Student: How does a nanobody grip a helical surface where charged side chains, which prefer water, are interspersed with greasy ones?

Tutor: It must cover the greasy parts while leaving the charges with water or polar partners. The target here is an AlpA family phage regulatory protein from Gammaproteobacteria. Every structure and binding effect we discuss is calculated, with none measured.

Student: The target sequence is MTSTRLLRIKQVQQLTSLSKSYIYQLCNQNQFPKSIPLVKGGTAVAWVESEIFAFIESRIKARDEGEV

The starting nanobody, our first reference, is QVQLQESGGGTVQPGGSLKLSCSAAPESSIKYYYMGWFRQAPGQEREFVAGIFGVLGVTYYADSVKGRFTISRDNAMNAVYLQMNSVKAEDTAVYYCAAAEVTIGFRPGEKPDYWGQGTQVTVSS

Here is the predicted structure of the unmutated complex.
């Protein structure tokens, strides 16, 4: 079992350098790691840290392989 | 199609140390792969041990090995390593090197895309 760390939107913004609205837009397009609701019926969400690092790694690979 | 080859397995006394190596053929760069070590003891399911991101180098460990094992990689050598310290009888297993493509929603410990053939580690007094 690996440790799971959760990140809130400000931490995700700091790691990815993306705006809040753009992160949610990408989520809606299934182009960003899915968030986890923190409370039933609430709007607070978080992201799994390793999934955010995987996203960042994929963007580095895309840059290095010449994605436009 | 990444072909992985483990080495460094063998017999070690409890409390001892052993270093496993895994290399890929030069034509199959592992730079952008999440690389991991898994192990399987007789009668058990294969379990995640440790993993490391390709460029970022962020590491993850199973709770059972945290503080005792260290994963590292050398992208220039196209290799990944597992330093096993303070080994216990419970660490006896076949150890597999594995590679996973990093996709949206990827999590450490998920099913890898490529596997090595495995190397036996036996901890015996």
């Amino acid at each position: 079992m690996t440790s799971t760390r959760l990140l809130r939107i400000k931490q995700v913004q700091q790691l990815t350098s993306l705006s809040k609205s753009y992160i949610y837009q990408l989520c809606n397009q299934n182009q960003f790691p899915k968030s986890i609701p923190l409370v039933k019926g609430g709007t607070a969400v978080a992201w799994v840290e390793s999934e955010i690092f995987a996203f960042i790694e994929s963007r580095i690979k895309a840059r290095d392989e010449g994605e436009v | 199609q990444v072909q992985l080859q483990e080495s460094g397995g063998g017999t070690v006394q409890p409390g001892g140390s052993l270093k496993l190596s895994c290399s890929a053929a030069p034509e199959s760069s592992i730079k952008y792969y999440y690389m991991g070590w898994f192990r399987q003891a007789p009668g058990q399911e294969r379990e995640f041990v440790a993993g490391i991101f390709g460029v970022l180098g962020v590491t993850y460990y199973a709770d059972s090995v945290k503080g005792r094992f260290t994963i590292s990689r050398d992208n220039a050598m196209n290799a990944v390593y597992l330093q096993m310290n303070s080994v216990k009888a419970e660490d006896t297993a076949v150890y597999y090197c594995a590679a996973a493509e990093v996709t949206i929603g990827f999590r450490p410990g998920e099913k890898p895309d490529y596997w090595g053939q495995g190397t036996q580690v036996t901890v015996s007094s």

Numbering is sequential along each chain, with no antibody scheme. The first trial is F53Q/V58M/Y60H, in CDR2. Binder Phe53 lies against target Phe53, Ala54 and Glu57, and binder Val58 against that same phenylalanine. Binder Tyr60 touches target Ser50 and hydrogen-bonds to Glu49.

Tutor: This is predicted to bind far worse, with no reliable placement. Losing nonpolar cover over target Phe53 may hurt, but the changes cannot be separated.

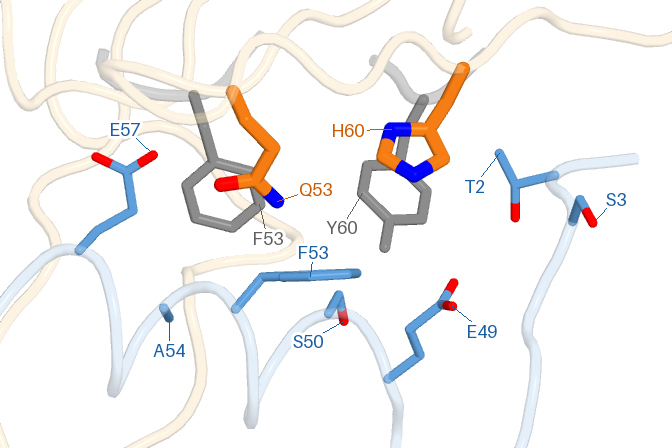
F53Q and Y60H near target Glu49, Ser50 and Phe53, with old side chains gray, new ones orange and target residues blue. Only one of the repeated predictions is pictured each time, with dashes for its possible hydrogen bonds; a bond that most other predictions lack is treated as absent in the text.

Student: What about Y32W/F53D/I104L? Besides Phe53, it replaces CDR1's Tyr32, which touches target Lys61 and hydrogen-bonds to Asp64, and CDR3's Ile104, which rests on target Gln31, Phe32 and Pro33.

Tutor: The calculation strongly disfavors it and finds no convincing pose. Aspartate would plausibly clash in charge with target Glu57.

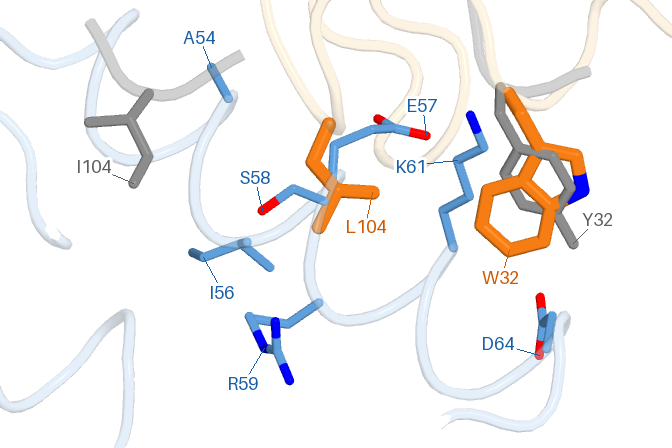
Y32W and I104L laid onto the earlier pose, near target Glu57, Lys61 and Asp64.

Student: And F53V/G54N/L56W? Binder Gly54 grazes target Glu57. Binder Leu56 contacts target Phe53 and Ile56, with a backbone hydrogen bond to Glu57.

Tutor: The modelled interaction gets much weaker, and the pose is uncertain. Every replacement of binder Phe53 has fared badly, suggesting its ring matters, though it never changes alone.

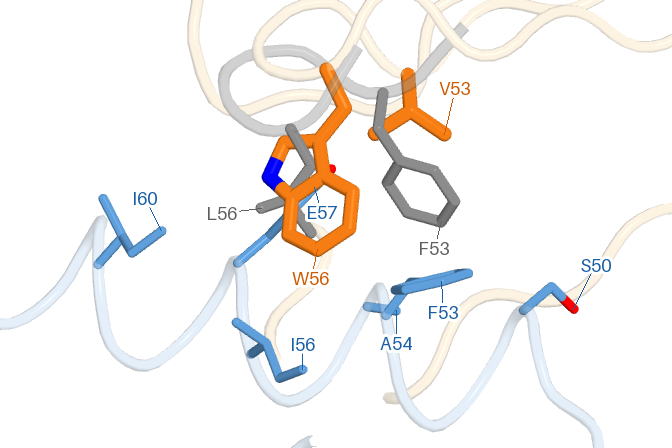
L56W and F53V near target Phe53, Ile56 and Glu57.

Student: Next is P108Y/E110L in CDR3. Pro108 sits against target Ser50, while Glu110 has no lasting partner.

Tutor: It is predicted to bind far worse. Without a dependable pose, the contacts offer no explanation.

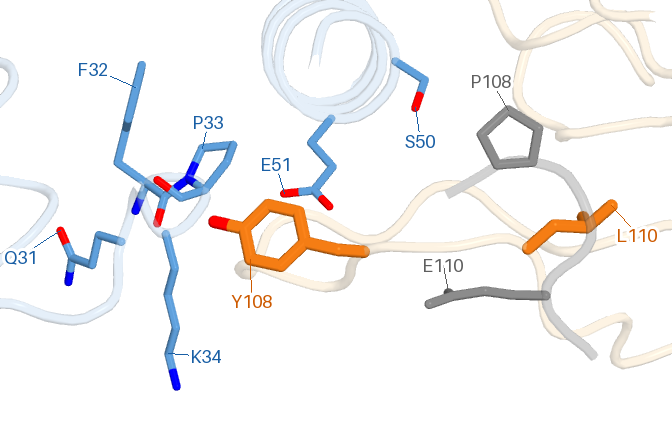
P108Y and E110L laid onto the earlier pose, near target Phe32, Pro33 and Ser50.

Student: L56T/V102I replaces the leucine lying on target Phe53 and Ile56, and the CDR3 valine touching target Ala54.

Tutor: The modelled interaction gets stronger, so this becomes the reference. Thr56 keeps the backbone bond to target Glu57 and adds a side-chain bond, since a hydroxyl can donate to a carboxylate. Ile102 reaches target Glu57 as well as Ala54, and binder Asp63 bonds to target Ser3. Either change may contribute.

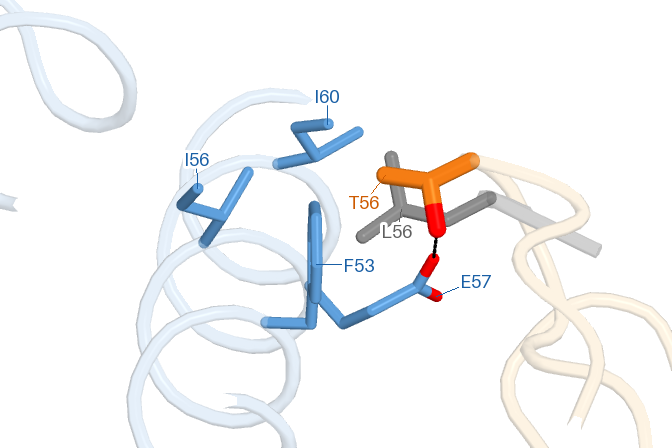
L56T beside target Phe53, Ile56 and Glu57.

Student: Then T56L/V58P/I104P? Thr56 bonds to target Glu57, Val58 touches target Phe53, and Ile104 now only brushes the target's Gln31 to Pro33 loop.

Tutor: That is predicted to bind worse. Leu56 regains nonpolar contacts and Pro58 still meets target Phe53, but Pro104 has no stable partner. Losing the hydroxyl's bond may cost more than the packing returns.

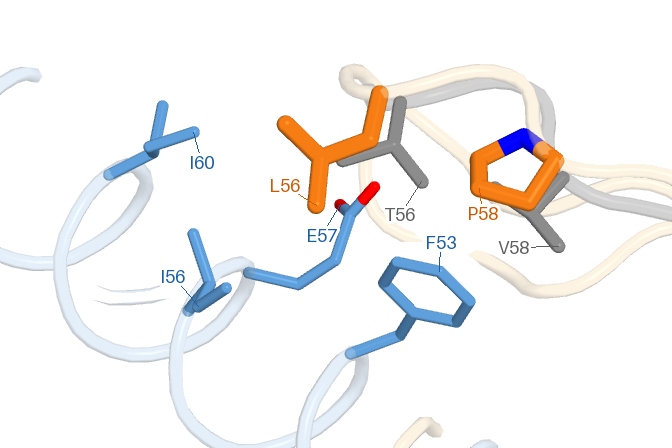
T56L and V58P near target Phe53, Glu57 and Ile60.

Student: V58P/I104P/R107P keeps the threonine, repeats those prolines and removes Arg107's salt bridge to target Glu51.

Tutor: It is disfavored by the calculation. Pro104 reaches target Ser58, and Pro107 touches Glu51 but cannot pair with its charge. That loss, or strain from the prolines, could be responsible.

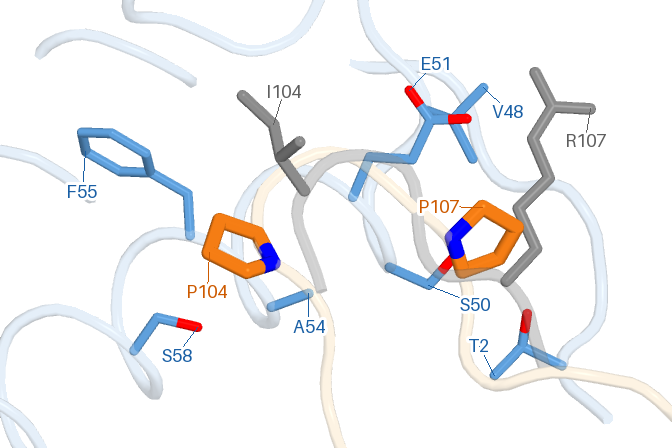
R107P and I104P near target Glu51, Ala54 and Ser58.

Student: How about F106Y/P108Q? Phe106 skims target Ser50, Glu51 and Ala54, and Pro108 rests on Ser50.

Tutor: Predicted binding is about the same, and the reference stays. Tyr106 lies against target Glu51 and Ala54, while Gln108 hydrogen-bonds to target Thr4, Ser50 and Glu51. Such bonds may merely replace ones with water.

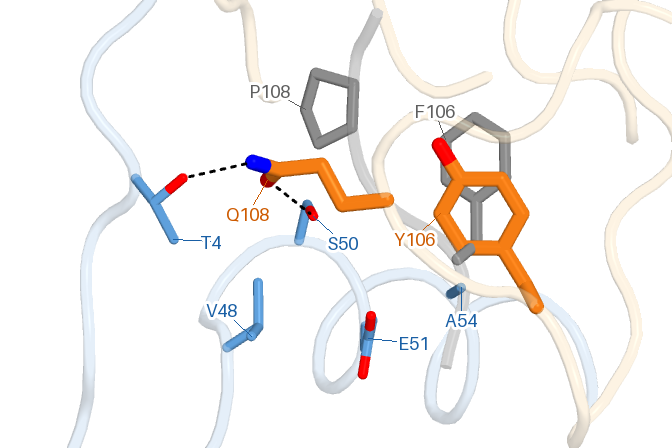
P108Q and F106Y near target Thr4, Ser50 and Glu51, with the old binder laid onto the new pose.

Student: In Y60W/T103I/P108L, Tyr60 bonds to target Glu49, Thr103 grazes target Ala54, and Pro108 contacts target Ser50.

Tutor: The modelled interaction weakens sharply. Trp60 covers Glu49 and Ser50 without the hydrogen bond, Leu108 stays on Ser50, and Ile103 finds no partner. Covering a carboxylate without bonding to it is a likely penalty.

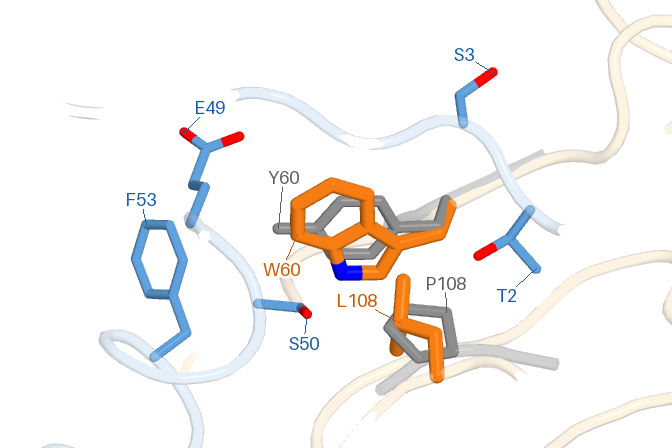
Y60W and P108L near target Glu49 and Ser50.

Student: Now Y32R/V55L/T56P. Tyr32 meets target Lys61 and Asp64. Val55 touches target Glu57 and Ile60 and, like Thr56, bonds to Glu57 through its backbone.

Tutor: The calculation heavily disfavors this, giving no trustworthy pose. Proline has neither a backbone NH nor a hydroxyl to offer Glu57, which may be part of the reason.

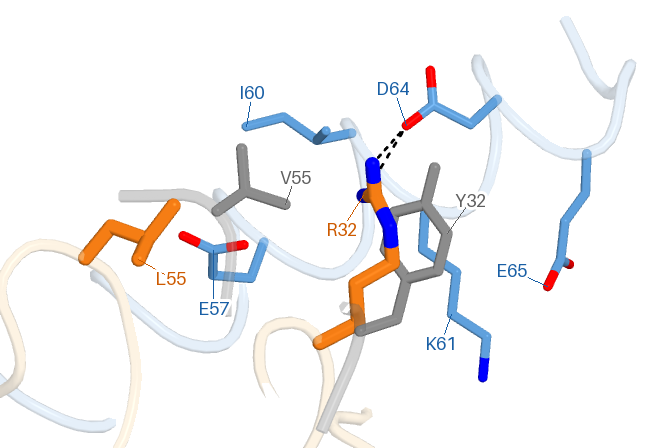
Y32R and V55L near target Glu57, Lys61 and Asp64.

Student: T56L/I104P/R107P combines earlier changes, at the threonine bonded to target Glu57, the isoleucine brushing target Pro33 and the arginine paired with target Glu51.

Tutor: It is predicted to bind much worse. Leu56 keeps only the backbone bond, and neither proline holds a contact. Binder Gly54 and Tyr60 also lose their bonds to target Glu57 and Glu49, so the harm seems to spread across the polar contacts.

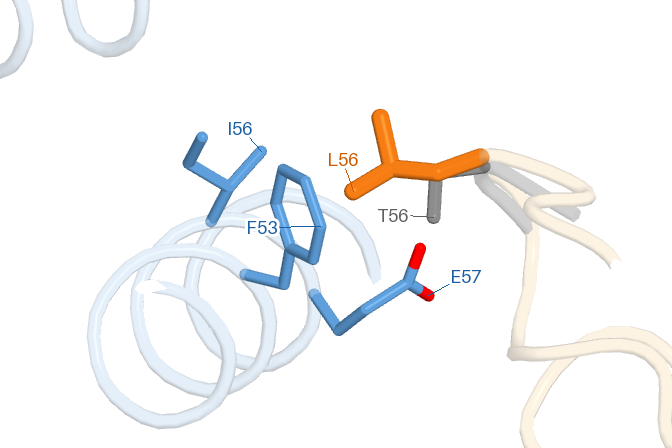
T56L beside target Phe53, Ile56 and Glu57.

Student: And T56L/Y60R, replacing the hydroxyls bonded to target Glu57 and Glu49?

Tutor: The modelled interaction is far weaker, with no settled pose. Arginine might seem a natural partner for glutamate, but matching charge is apparently not enough in this combination.

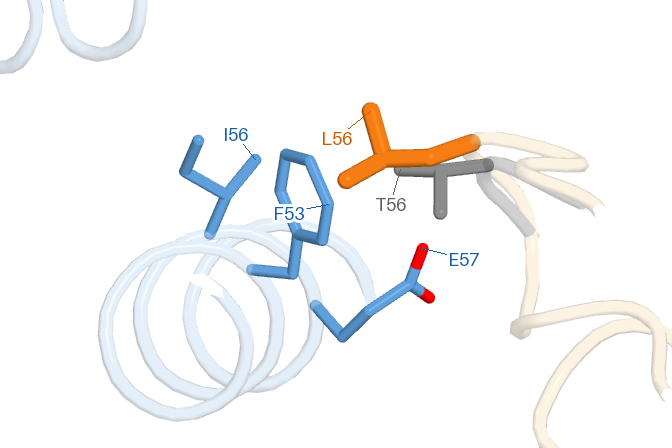
T56L with target Phe53, Ile56 and Glu57 around it.

Student: Next comes P108Y/G109S/E110L. Only Pro108 has a steady contact, with target Ser50.

Tutor: This is predicted to bind better and becomes the reference. The pose shifts: Tyr108 lies on a nonpolar patch of target Phe32, Pro33, Ala54 and Phe55, and Leu110 takes up target Ser50. Ser109 has no stable contact. P108Y/E110L fared badly before, so Ser109 shaping the loop, or the inherited L56T/V102I, may make the difference.

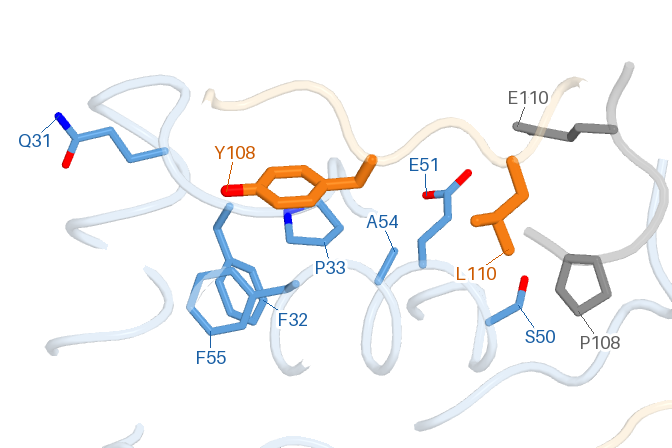
P108Y and E110L near target Phe32, Pro33 and Phe55, with the old binder laid onto the new pose.

Student: What of Y32V/F106L? Tyr32 still holds target Lys61 and Asp64, and Phe106 now touches target Gln31.

Tutor: It is strongly disfavored by the calculation. Val32 hardly reaches Lys61 and loses Asp64, while Leu106 makes no steady contact. Valine lacks tyrosine's reach and hydroxyl, a plausible cause, though position 106 changes too.

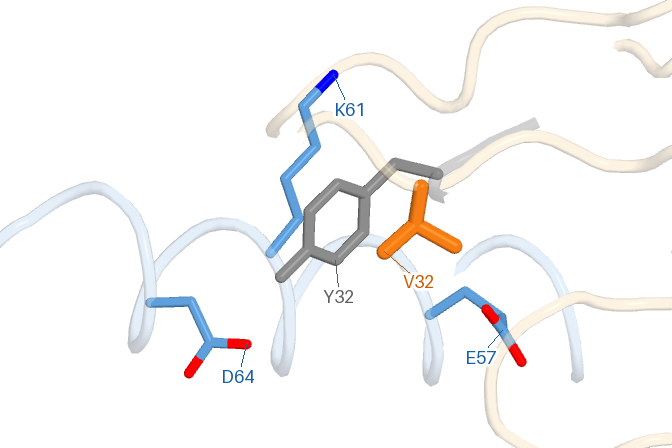
Y32V near target Glu57, Lys61 and Asp64.

Student: Then F106G/R107P/P112I. Phe106 touches target Gln31, while Arg107 and Pro112 have no regular partner in this pose.

Tutor: The modelled interaction gets stronger, making this the reference. None of the new residues holds a target contact, but Leu110 gains target Ala54. The contacts explain little; perhaps the loop settles more easily. Phe106 seems dispensable, pointing to Y32V in the previous trial, and Arg107 no longer had a salt bridge to lose.

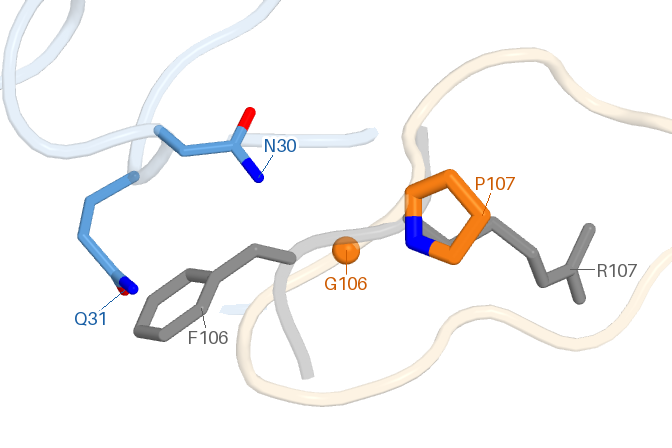
F106G and R107P near target Asn30 and Gln31.

Student: And G54Y/T56R/Y108F? Gly54 grazes target Glu57, Thr56 bonds to it, and Tyr108 covers the patch around target Phe55.

Tutor: It is predicted to bind worse. Phe108 keeps the patch and adds target Gln31. Tyr54 and Arg56 bond to Glu57 only through their backbones, with no salt bridge. Losing threonine's hydroxyl again is a likely cost, though not isolated.

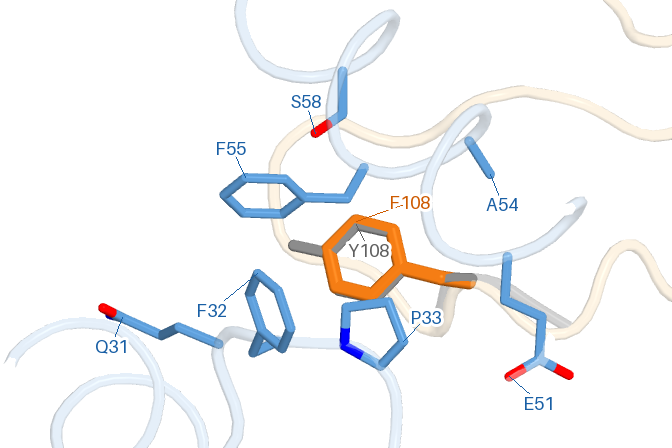
Y108F near target Phe32, Pro33 and Phe55.

Student: Which design comes out best overall?

Tutor: The one carrying L56T/V102I, P108Y/G109S/E110L and F106G/R107P/P112I. It is predicted to bind far better than the start, with a confidently modelled interface.

Its sequence is QVQLQESGGGTVQPGGSLKLSCSAAPESSIKYYYMGWFRQAPGQEREFVAGIFGVTGVTYYADSVKGRFTISRDNAMNAVYLQMNSVKAEDTAVYYCAAAEITIGGPYSLKIDYWGQGTQVTVSS

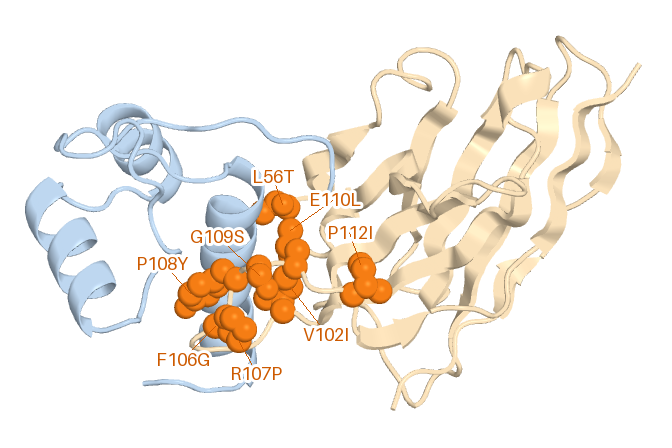
The final complex, with the target pale blue, the binder pale orange and side chains that differ from the start as orange spheres.

Student: So what does this target want from a binder?

Tutor: The predictions favor nonpolar cover ringed by well-placed hydroxyls. Binder Phe53 and Val58 cover target Phe53, an aromatic ring at binder position 108 covers target Phe32, Pro33 and Phe55, and Ile102 and Leu110 supply aliphatic packing on target Ala54. Binder Tyr32, Thr56 and Tyr60 offer hydroxyls to target Asp64, Glu57 and Glu49 respectively. The backbone at binder positions 55 and 56 also holds Glu57, while binder Glu101 pairs with target Lys61.

The predictions argue against removing those hydroxyls, even for arginine, against small or polar replacements for binder Phe53, and against proline at binder positions 56, 58 or 104. Since the changes always come in groups, each of these preferences remains an inference.